# Reshaping a minibinder for a fungal copper chaperone

The target is cytochrome c oxidase copper chaperone from Basidiomycota.

Target sequence: MGWLWTSTSRDSDSDRGSISSSDSATASIEKANKFVTPLNPQGIKPCCACPETKKPRDDCFLRNGPPEPGSRAEQACQELIAQHRQCMANLGFTI

Starting binder: GKYSKTELYILLSQYPEEYLEILKENGADEELIKAYEDWIDNGMNYRKFQEIFDEVYEFIQKVLLKKS

The two are predicted to dock like this:
Amino acid sequence: MGWLWTSTSRDSDSDRGSISSSDSATASIEKANKFVTPLNPQGIKPCCACPETKKPRDDCFLRNGPPEPGSRAEQACQELIAQHRQCMANLGFTI
Amino acid sequence: GKYSKTELYILLSQYPEEYLEILKENGADEELIKAYEDWIDNGMNYRKFQEIFDEVYEFIQKVLLKKS
Repeated sequence: MGWLWTSTSRDSDSDRGSISSSDSATASIEKANKFVTPLNPQGIKPCCACPETKKPRDDCFLRNGPPEPGSRAEQACQELIAQHRQCMANLGFTI
Repeated sequence: GKYSKTELYILLSQYPEEYLEILKENGADEELIKAYEDWIDNGMNYRKFQEIFDEVYEFIQKVLLKKS
């Protein structure tokens, strides 16, 4: 029930995007933002990072099953996995 | 089961903080809560999710299945 307001990330309901460009404001309010690093100077949370690459990857997993080594999903979704992994790595997240 | 590992991973990765609160409210061990928090903080990696899947699944199943 309450997750609707926190799920207003940039994916499925961009119309509400009142704070979509201001993730950095959240970092300032919470004492020390633990996500601020040289690769992620804005302190973007991993849950909200790289949504445009995460959505297609996740949809591919739903269609093809879990992305275990050697699985159908790993093979069928490998480009989408690589794109999201690269986007997250640009922010310093190893996935 | 009601949810596959893939469906649970995607569901939790969409609303990670909300489901963390559900784990806390349903008596999850502090170690599981810490592992879940670390999973969130490190980018919600599927491989790491597999390490906590069975325990997280059990708590989420309890909450969701009580409604059915």

All structures and binding outcomes here are computed predictions, not laboratory measurements.

## Variant 1

The starting binder, our first baseline, receives aspartate in place of Asn45 and alanine in place of Tyr46. Predicted binding is about the same. In helix 4, Tyr46 lies against target Pro66 and Pro67, while alanine meets target Phe61 and Pro67, suggesting that the ring is dispensable. Either residue at loop position 45 only grazes target Ile95. Neither replacement is kept.

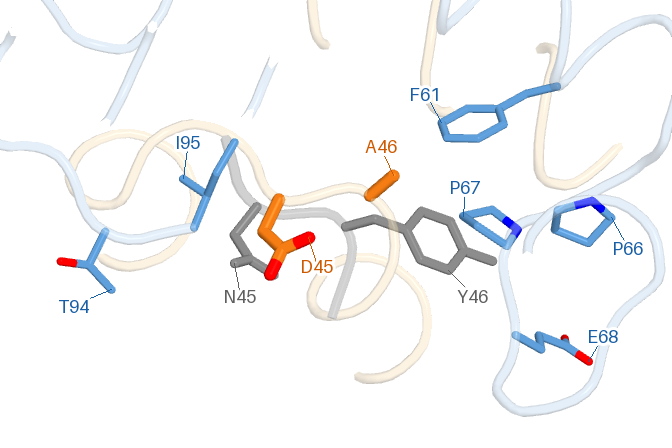
Ala46 and Asp45 near target Phe61, Pro67 and Ile95, with old side chains gray, new ones orange and target residues blue. The close-ups each come from a single predicted structure, whose polar contacts are dashed; the text goes by what most predictions agree on, which may be fewer bonds.

## Variant 2

With aspartate in place of Tyr46, the binder is predicted to bind far more tightly. The side chain leaves the target prolines, forms a salt bridge with target Arg85 and rests against target Ile95. Pairing opposite charges probably drives the gain, although the whole binder also shifts: its Gln14 gains a hydrogen bond to target Lys54, while its Tyr9 loses one to target Arg57. This becomes the baseline.

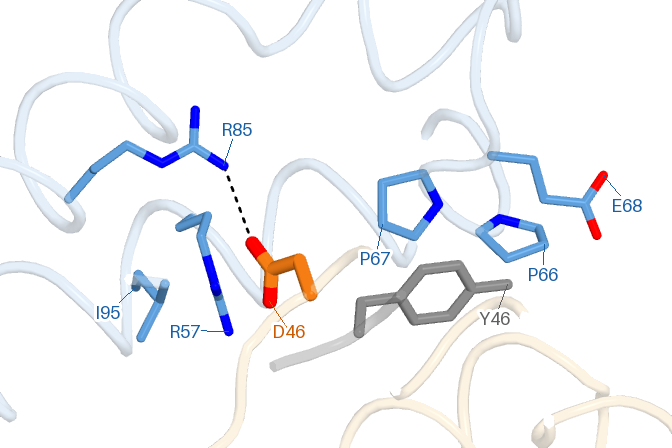
Aspartate in place of Tyr46, with target Pro66, Pro67, Arg85 and Ile95.

## Variant 3

Methionine goes in place of Ile10, aspartate in place of Glu17 and glutamate in place of Asp41. Together they are predicted to impair binding severely. Baseline Ile10 touches target Asp58 and Leu62, while Glu17 and Asp41 pair with target Lys45 and Lys34, respectively. Preserving charge need not preserve reach, but no reliable complex emerges to reveal the cause. The baseline stays.

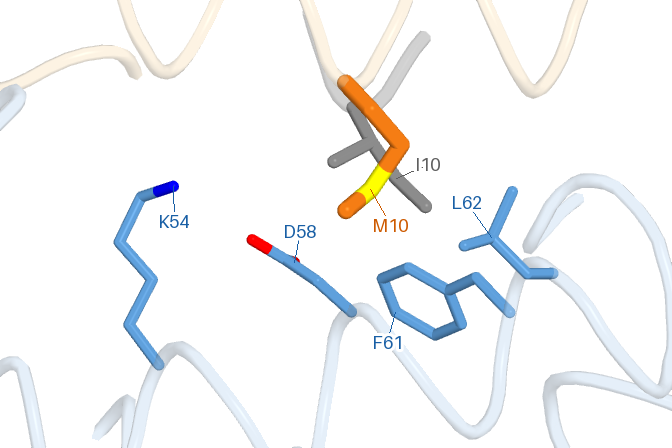
Methionine in place of Ile10, with target Asp58, Phe61 and Leu62.

## Variant 4

Valine in place of Ile10 leaves predicted binding essentially unchanged. This smaller helix 1 residue still meets target Asp58 and Leu62 and adds target Phe61. However, binder Ser13 and Gln14 lose their hydrogen bonds to target Lys54, perhaps cancelling the benefit. The variant is set aside.

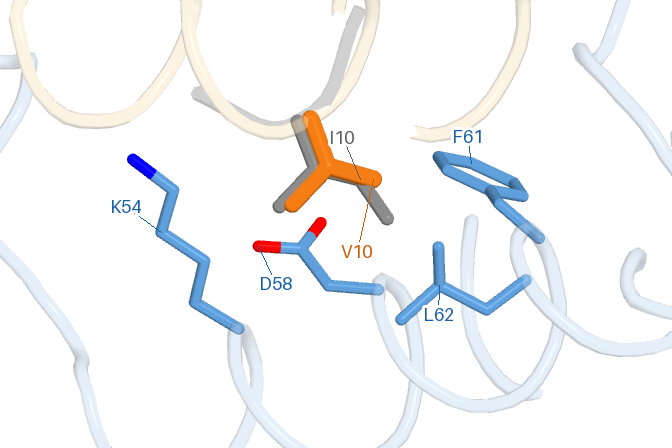
Valine in place of Ile10, with target Lys54, Asp58, Phe61 and Leu62.

## Variant 5

Combining alanine in place of Thr6 with valine in place of Ile10 is predicted to improve binding. Alanine keeps threonine's contacts with target Leu62 and Gly65 but gives up target Phe61, which binder Tyr9 and Val10 now touch. Since valine alone makes little difference, alanine seems to matter, possibly by letting helix 1 settle more snugly. Both enter the baseline.

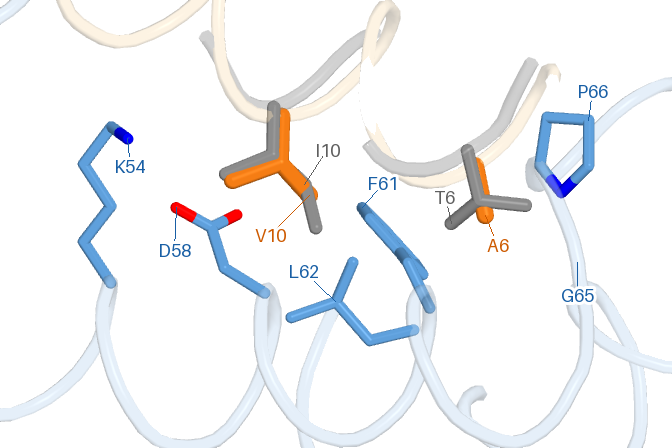
Replacements Ala6 and Val10, with target Phe61, Leu62 and Gly65.

## Variant 6

This variant has alanine in place of both Leu11 and Tyr19, and isoleucine in place of Asp46. It is predicted to bind much more weakly. Isoleucine trades the salt bridge to target Arg85 for contact with target Pro67. Ala11 reaches target Trp3, but neither Leu11 nor Tyr19 consistently touches the target, so trimming them might instead disturb the binder's fold. None is retained.

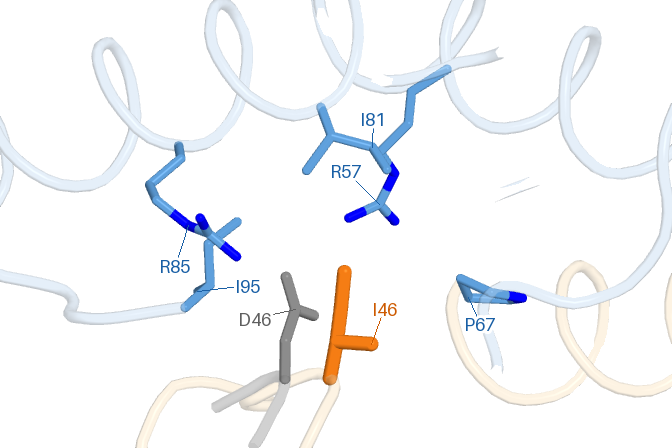
Isoleucine in place of Asp46, with target Pro67, Ile81, Arg85 and Ile95.

## Variant 7

Alanine in place of Tyr19, with methionine in place of Gln50, is predicted to impair binding greatly. In helix 4, Gln50 hydrogen-bonds to the backbone of target Pro67; methionine cannot donate that bond and leans on target Glu68. Binder position 19 makes no lasting contact either way. Either replacement could be responsible, and both are dropped.

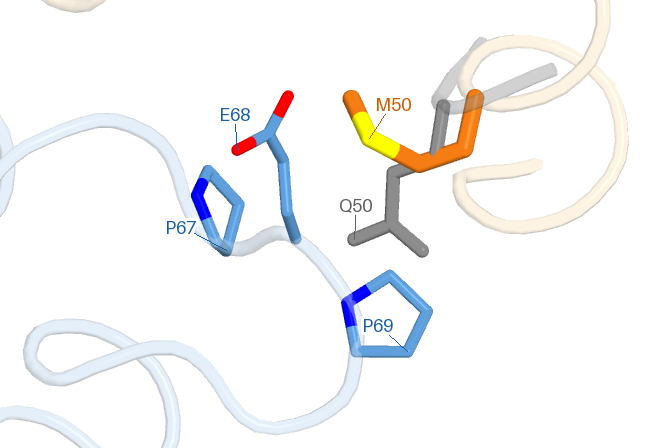
Methionine in place of Gln50, with target Pro67, Glu68 and Pro69.

## Variant 8

Helix 1 takes tryptophan in place of both Ala6 and Val10, and tyrosine in place of Glu7. Far weaker binding is predicted. All three baseline residues sit against target Leu62, where large rings may not fit, although the variant cannot be placed with any certainty. The baseline holds.

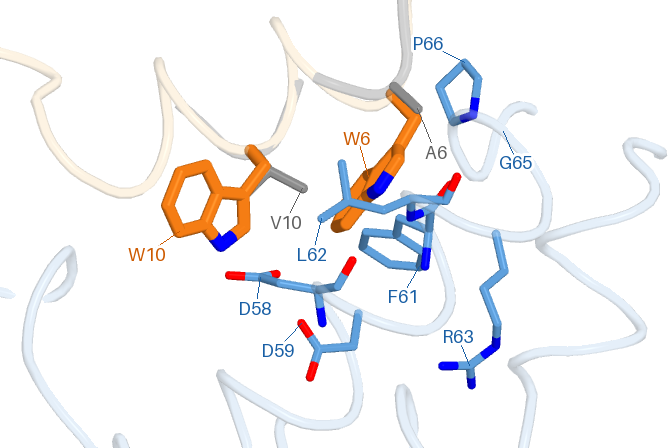
Replacements Trp6 and Trp10 overlaid on the baseline pose, with target Phe61, Leu62 and Gly65.

## Variant 9

With phenylalanine in place of Tyr9, alanine in place of Leu11 and methionine in place of Gln50, the binder is predicted to bind much more weakly. Phe9 preserves the ring's contacts with target Phe61, Pro66 and Pro67, and position 11 remains unengaged. Met50 again loses the backbone hydrogen bond, while binder Asp46 switches from target Arg85 to Arg57. These polar changes may explain the decline. The variant is discarded.

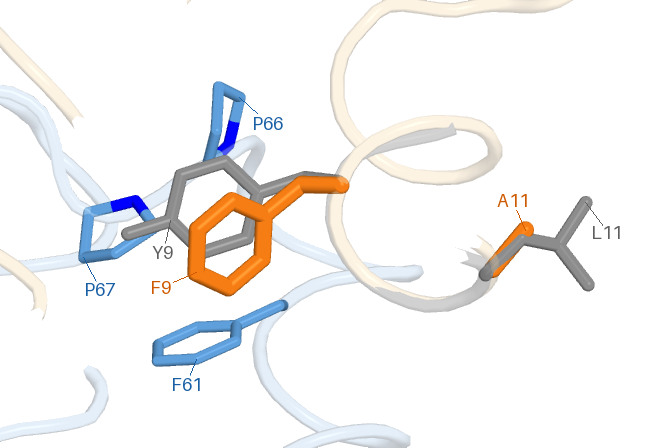
Replacements Phe9 and Ala11, with target Phe61, Pro66 and Pro67.

## Variant 10

On its own, isoleucine in place of Asp46 is predicted to impair binding sharply. It abandons target Arg85 and Ile95 for target Pro67, and binder Val10 loses touch with target Phe61. Nonpolar contact appears to be a poor substitute for the charge pair, which could suffice to explain variant 6. Aspartate stays.

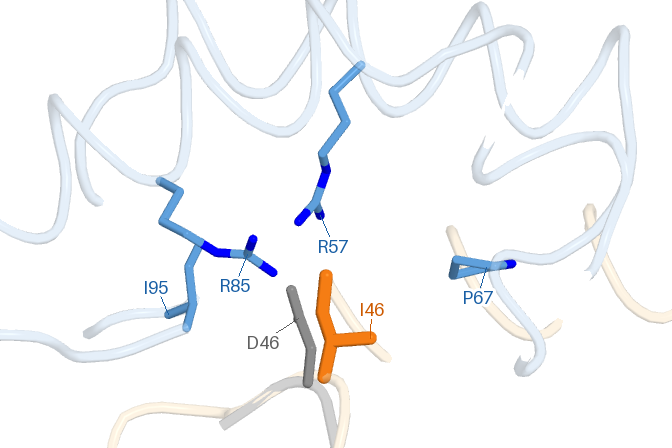
Isoleucine in place of Asp46, with target Pro67, Arg85 and Ile95.

## Variant 11

Putting valine in place of Met44 gives much weaker predicted binding. From its loop, methionine stretches to target Pro46 and Cys47, whereas valine merely brushes target Pro46 and Ile95. The short, branched side chain probably lacks the reach. Binder Gln14 also loses its hydrogen bond to target Lys54. Methionine is retained.

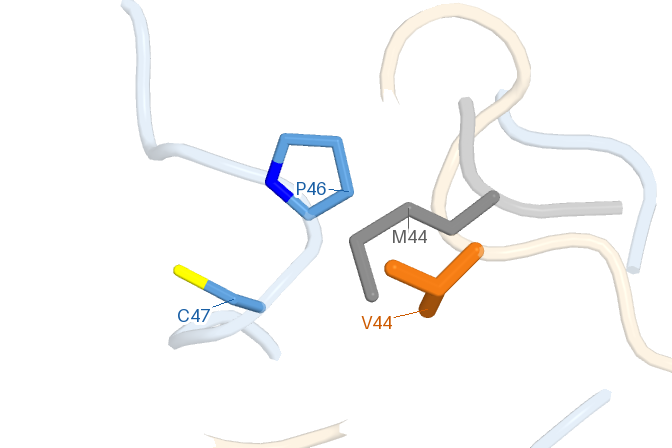
Valine in place of Met44, with target Pro46 and Cys47.

## Variant 12

Here aspartate stands in place of both Ser13 and Asn45, and tyrosine in place of Asp46. The variant is predicted to bind more weakly. Asp13 exchanges serine's hydrogen bond to target Lys54 for salt bridges with target Lys54 and Arg57. However, Asp45 loses a hydrogen bond to the backbone of target Thr94, and Tyr46 leaves target Arg85 for target Pro67, Glu74 and Ile81. The losses seem to dominate, and the baseline is unchanged.

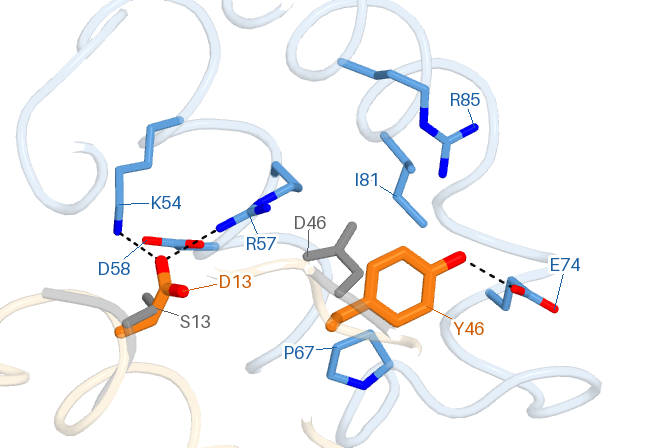
Replacements Tyr46 and Asp13, with target Lys54, Arg57, Glu74 and Arg85.

## Variant 13

Valine in place of Ile33 accompanies isoleucine in place of Asp46. The pair is predicted to impair binding heavily. Position 33, in helix 3, has no persistent target partner before or after. Ile46 again forfeits the bridge to target Arg85, the likely cause given variant 10. Neither is adopted.

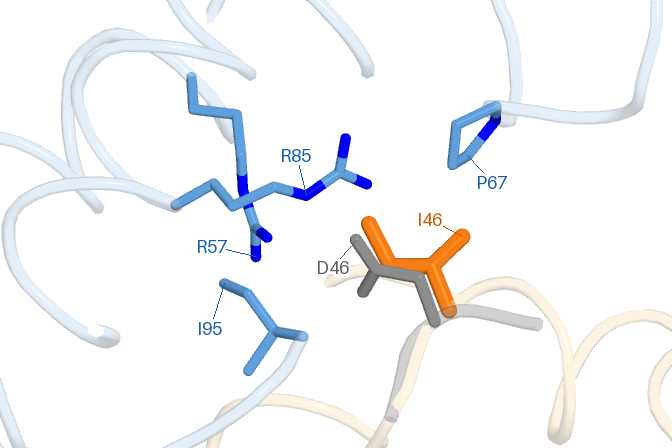
Isoleucine in place of Asp46, with target Arg57, Pro67, Arg85 and Ile95.

## Variant 14

Leucine goes in place of Ala6, lysine in place of Gln14 and tyrosine in place of Asn45. Predicted binding falls steeply. No dependable pose results, so explanations are tentative: leucine may crowd target Leu62, lysine may repel glutamine's former partner, target Lys54, and tyrosine may sacrifice the bond to target Thr94. The baseline stands.

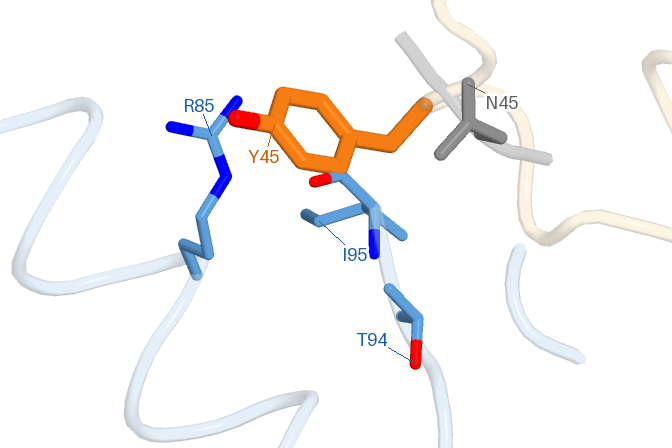
Tyrosine in place of Asn45, overlaid on the baseline pose, with target Arg85, Thr94 and Ile95.

## Variant 15

With leucine in place of Lys2, arginine in place of Lys5 and aspartate in place of Ser13, the binder is predicted to bind more tightly. Position 2 has no stable target contact either way, and Arg5 preserves lysine's contact with target Pro66 and salt bridge to target Glu68. Where serine hydrogen-bonds to target Lys54, Asp13 makes a backbone hydrogen bond and bridges to both target Lys54 and Arg57, despite the like charge of target Asp58 nearby. That is a plausible source of the gain, though no variant isolates it. All three join the baseline.

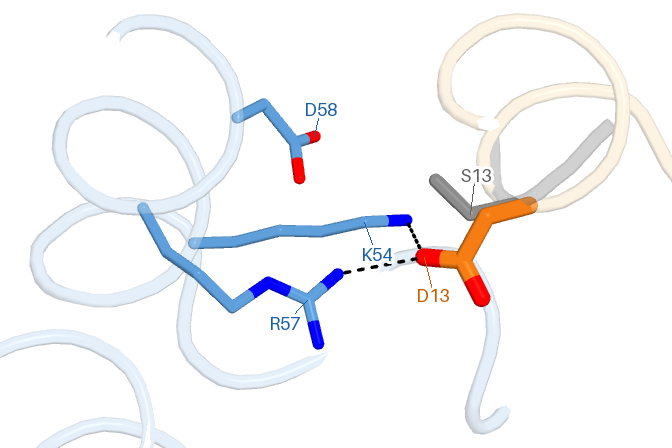
Aspartate in place of Ser13, with target Lys54, Arg57 and Asp58.

## Variant 16

Leucine in place of Ala6, plus asparagine in place of both Asp46 and Phe53, is predicted to weaken binding greatly. Neutral Asn46 lets go of target Arg85 and Ile95. Leu6 adds contact with target Phe61 and Pro66, but the binder shifts and its Arg5 loses the bridge to target Glu68. Position 53 has no regular target partner in either form. The effects cannot be separated, and none of the replacements is kept.

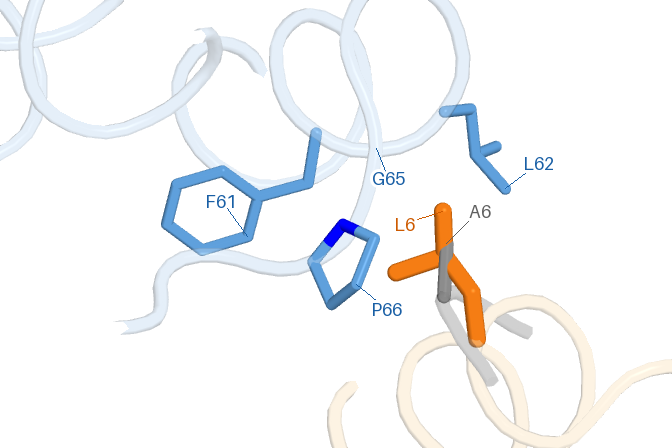
Leucine in place of Ala6, with target Phe61, Leu62, Gly65 and Pro66.

## Variant 17

Given methionine in place of Ala6, the binder is predicted to bind far more weakly. Methionine keeps target Leu62 and Gly65 and reaches target Pro66, but binder Arg5 loses that proline and binder Glu7 loses target Leu62. The extra bulk may prop its neighbours away from the surface. Alanine remains.

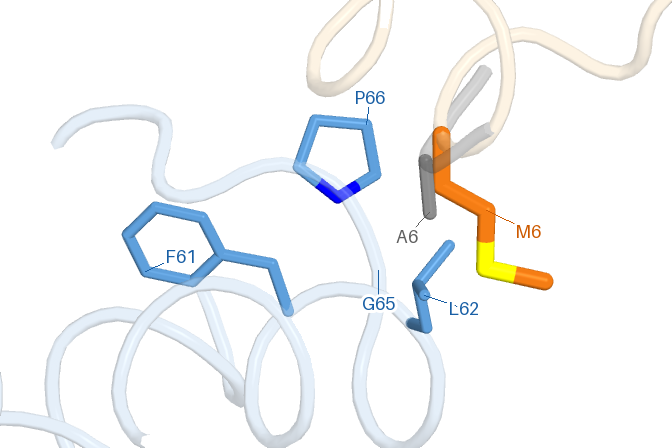
Methionine in place of Ala6, with target Leu62, Gly65 and Pro66.

## What this target wants

The best design is variant 15, predicted to bind far more tightly than the starting binder, with a confidently modelled interface. It carries the replacements Leu2, Arg5, Ala6, Val10, Asp13 and Asp46.

Final binder: GLYSRAELYVLLDQYPEEYLEILKENGADEELIKAYEDWIDNGMNDRKFQEIFDEVYEFIQKVLLKKS

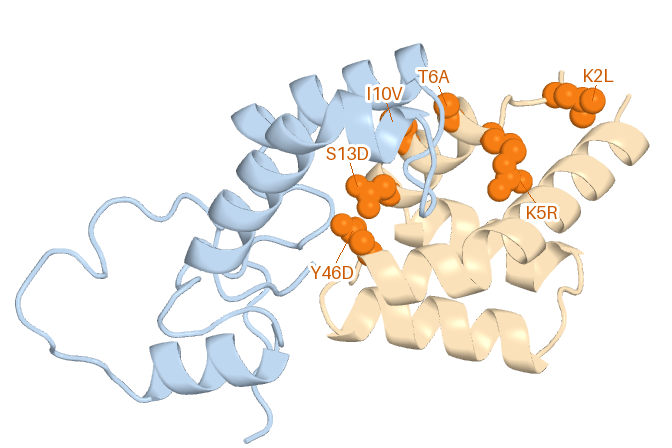
The final complex, with the target pale blue, the binder pale orange and side chains that differ from the start as orange spheres.

The predictions most clearly favor aspartate at binder position 46, facing target Arg85; a small residue at position 6, against target Leu62 and Gly65; and methionine's long nonpolar side chain at position 44, reaching target Pro46 and Cys47.

With less direct support, they favor an aromatic ring at binder position 9 and valine or isoleucine at 10, along the target's Phe61 and Leu62 patch, and an acid at 13 beside target Lys54 and Arg57. Binder Gln14, Asn45 and Gln50 supply hydrogen bonds, while binder Arg5, Glu17 and Asp41 meet opposite charges.

The predictions argue against adding bulk at binder position 6, shortening 44 to valine, or removing the charge at 46, even when the replacement makes new contacts of its own.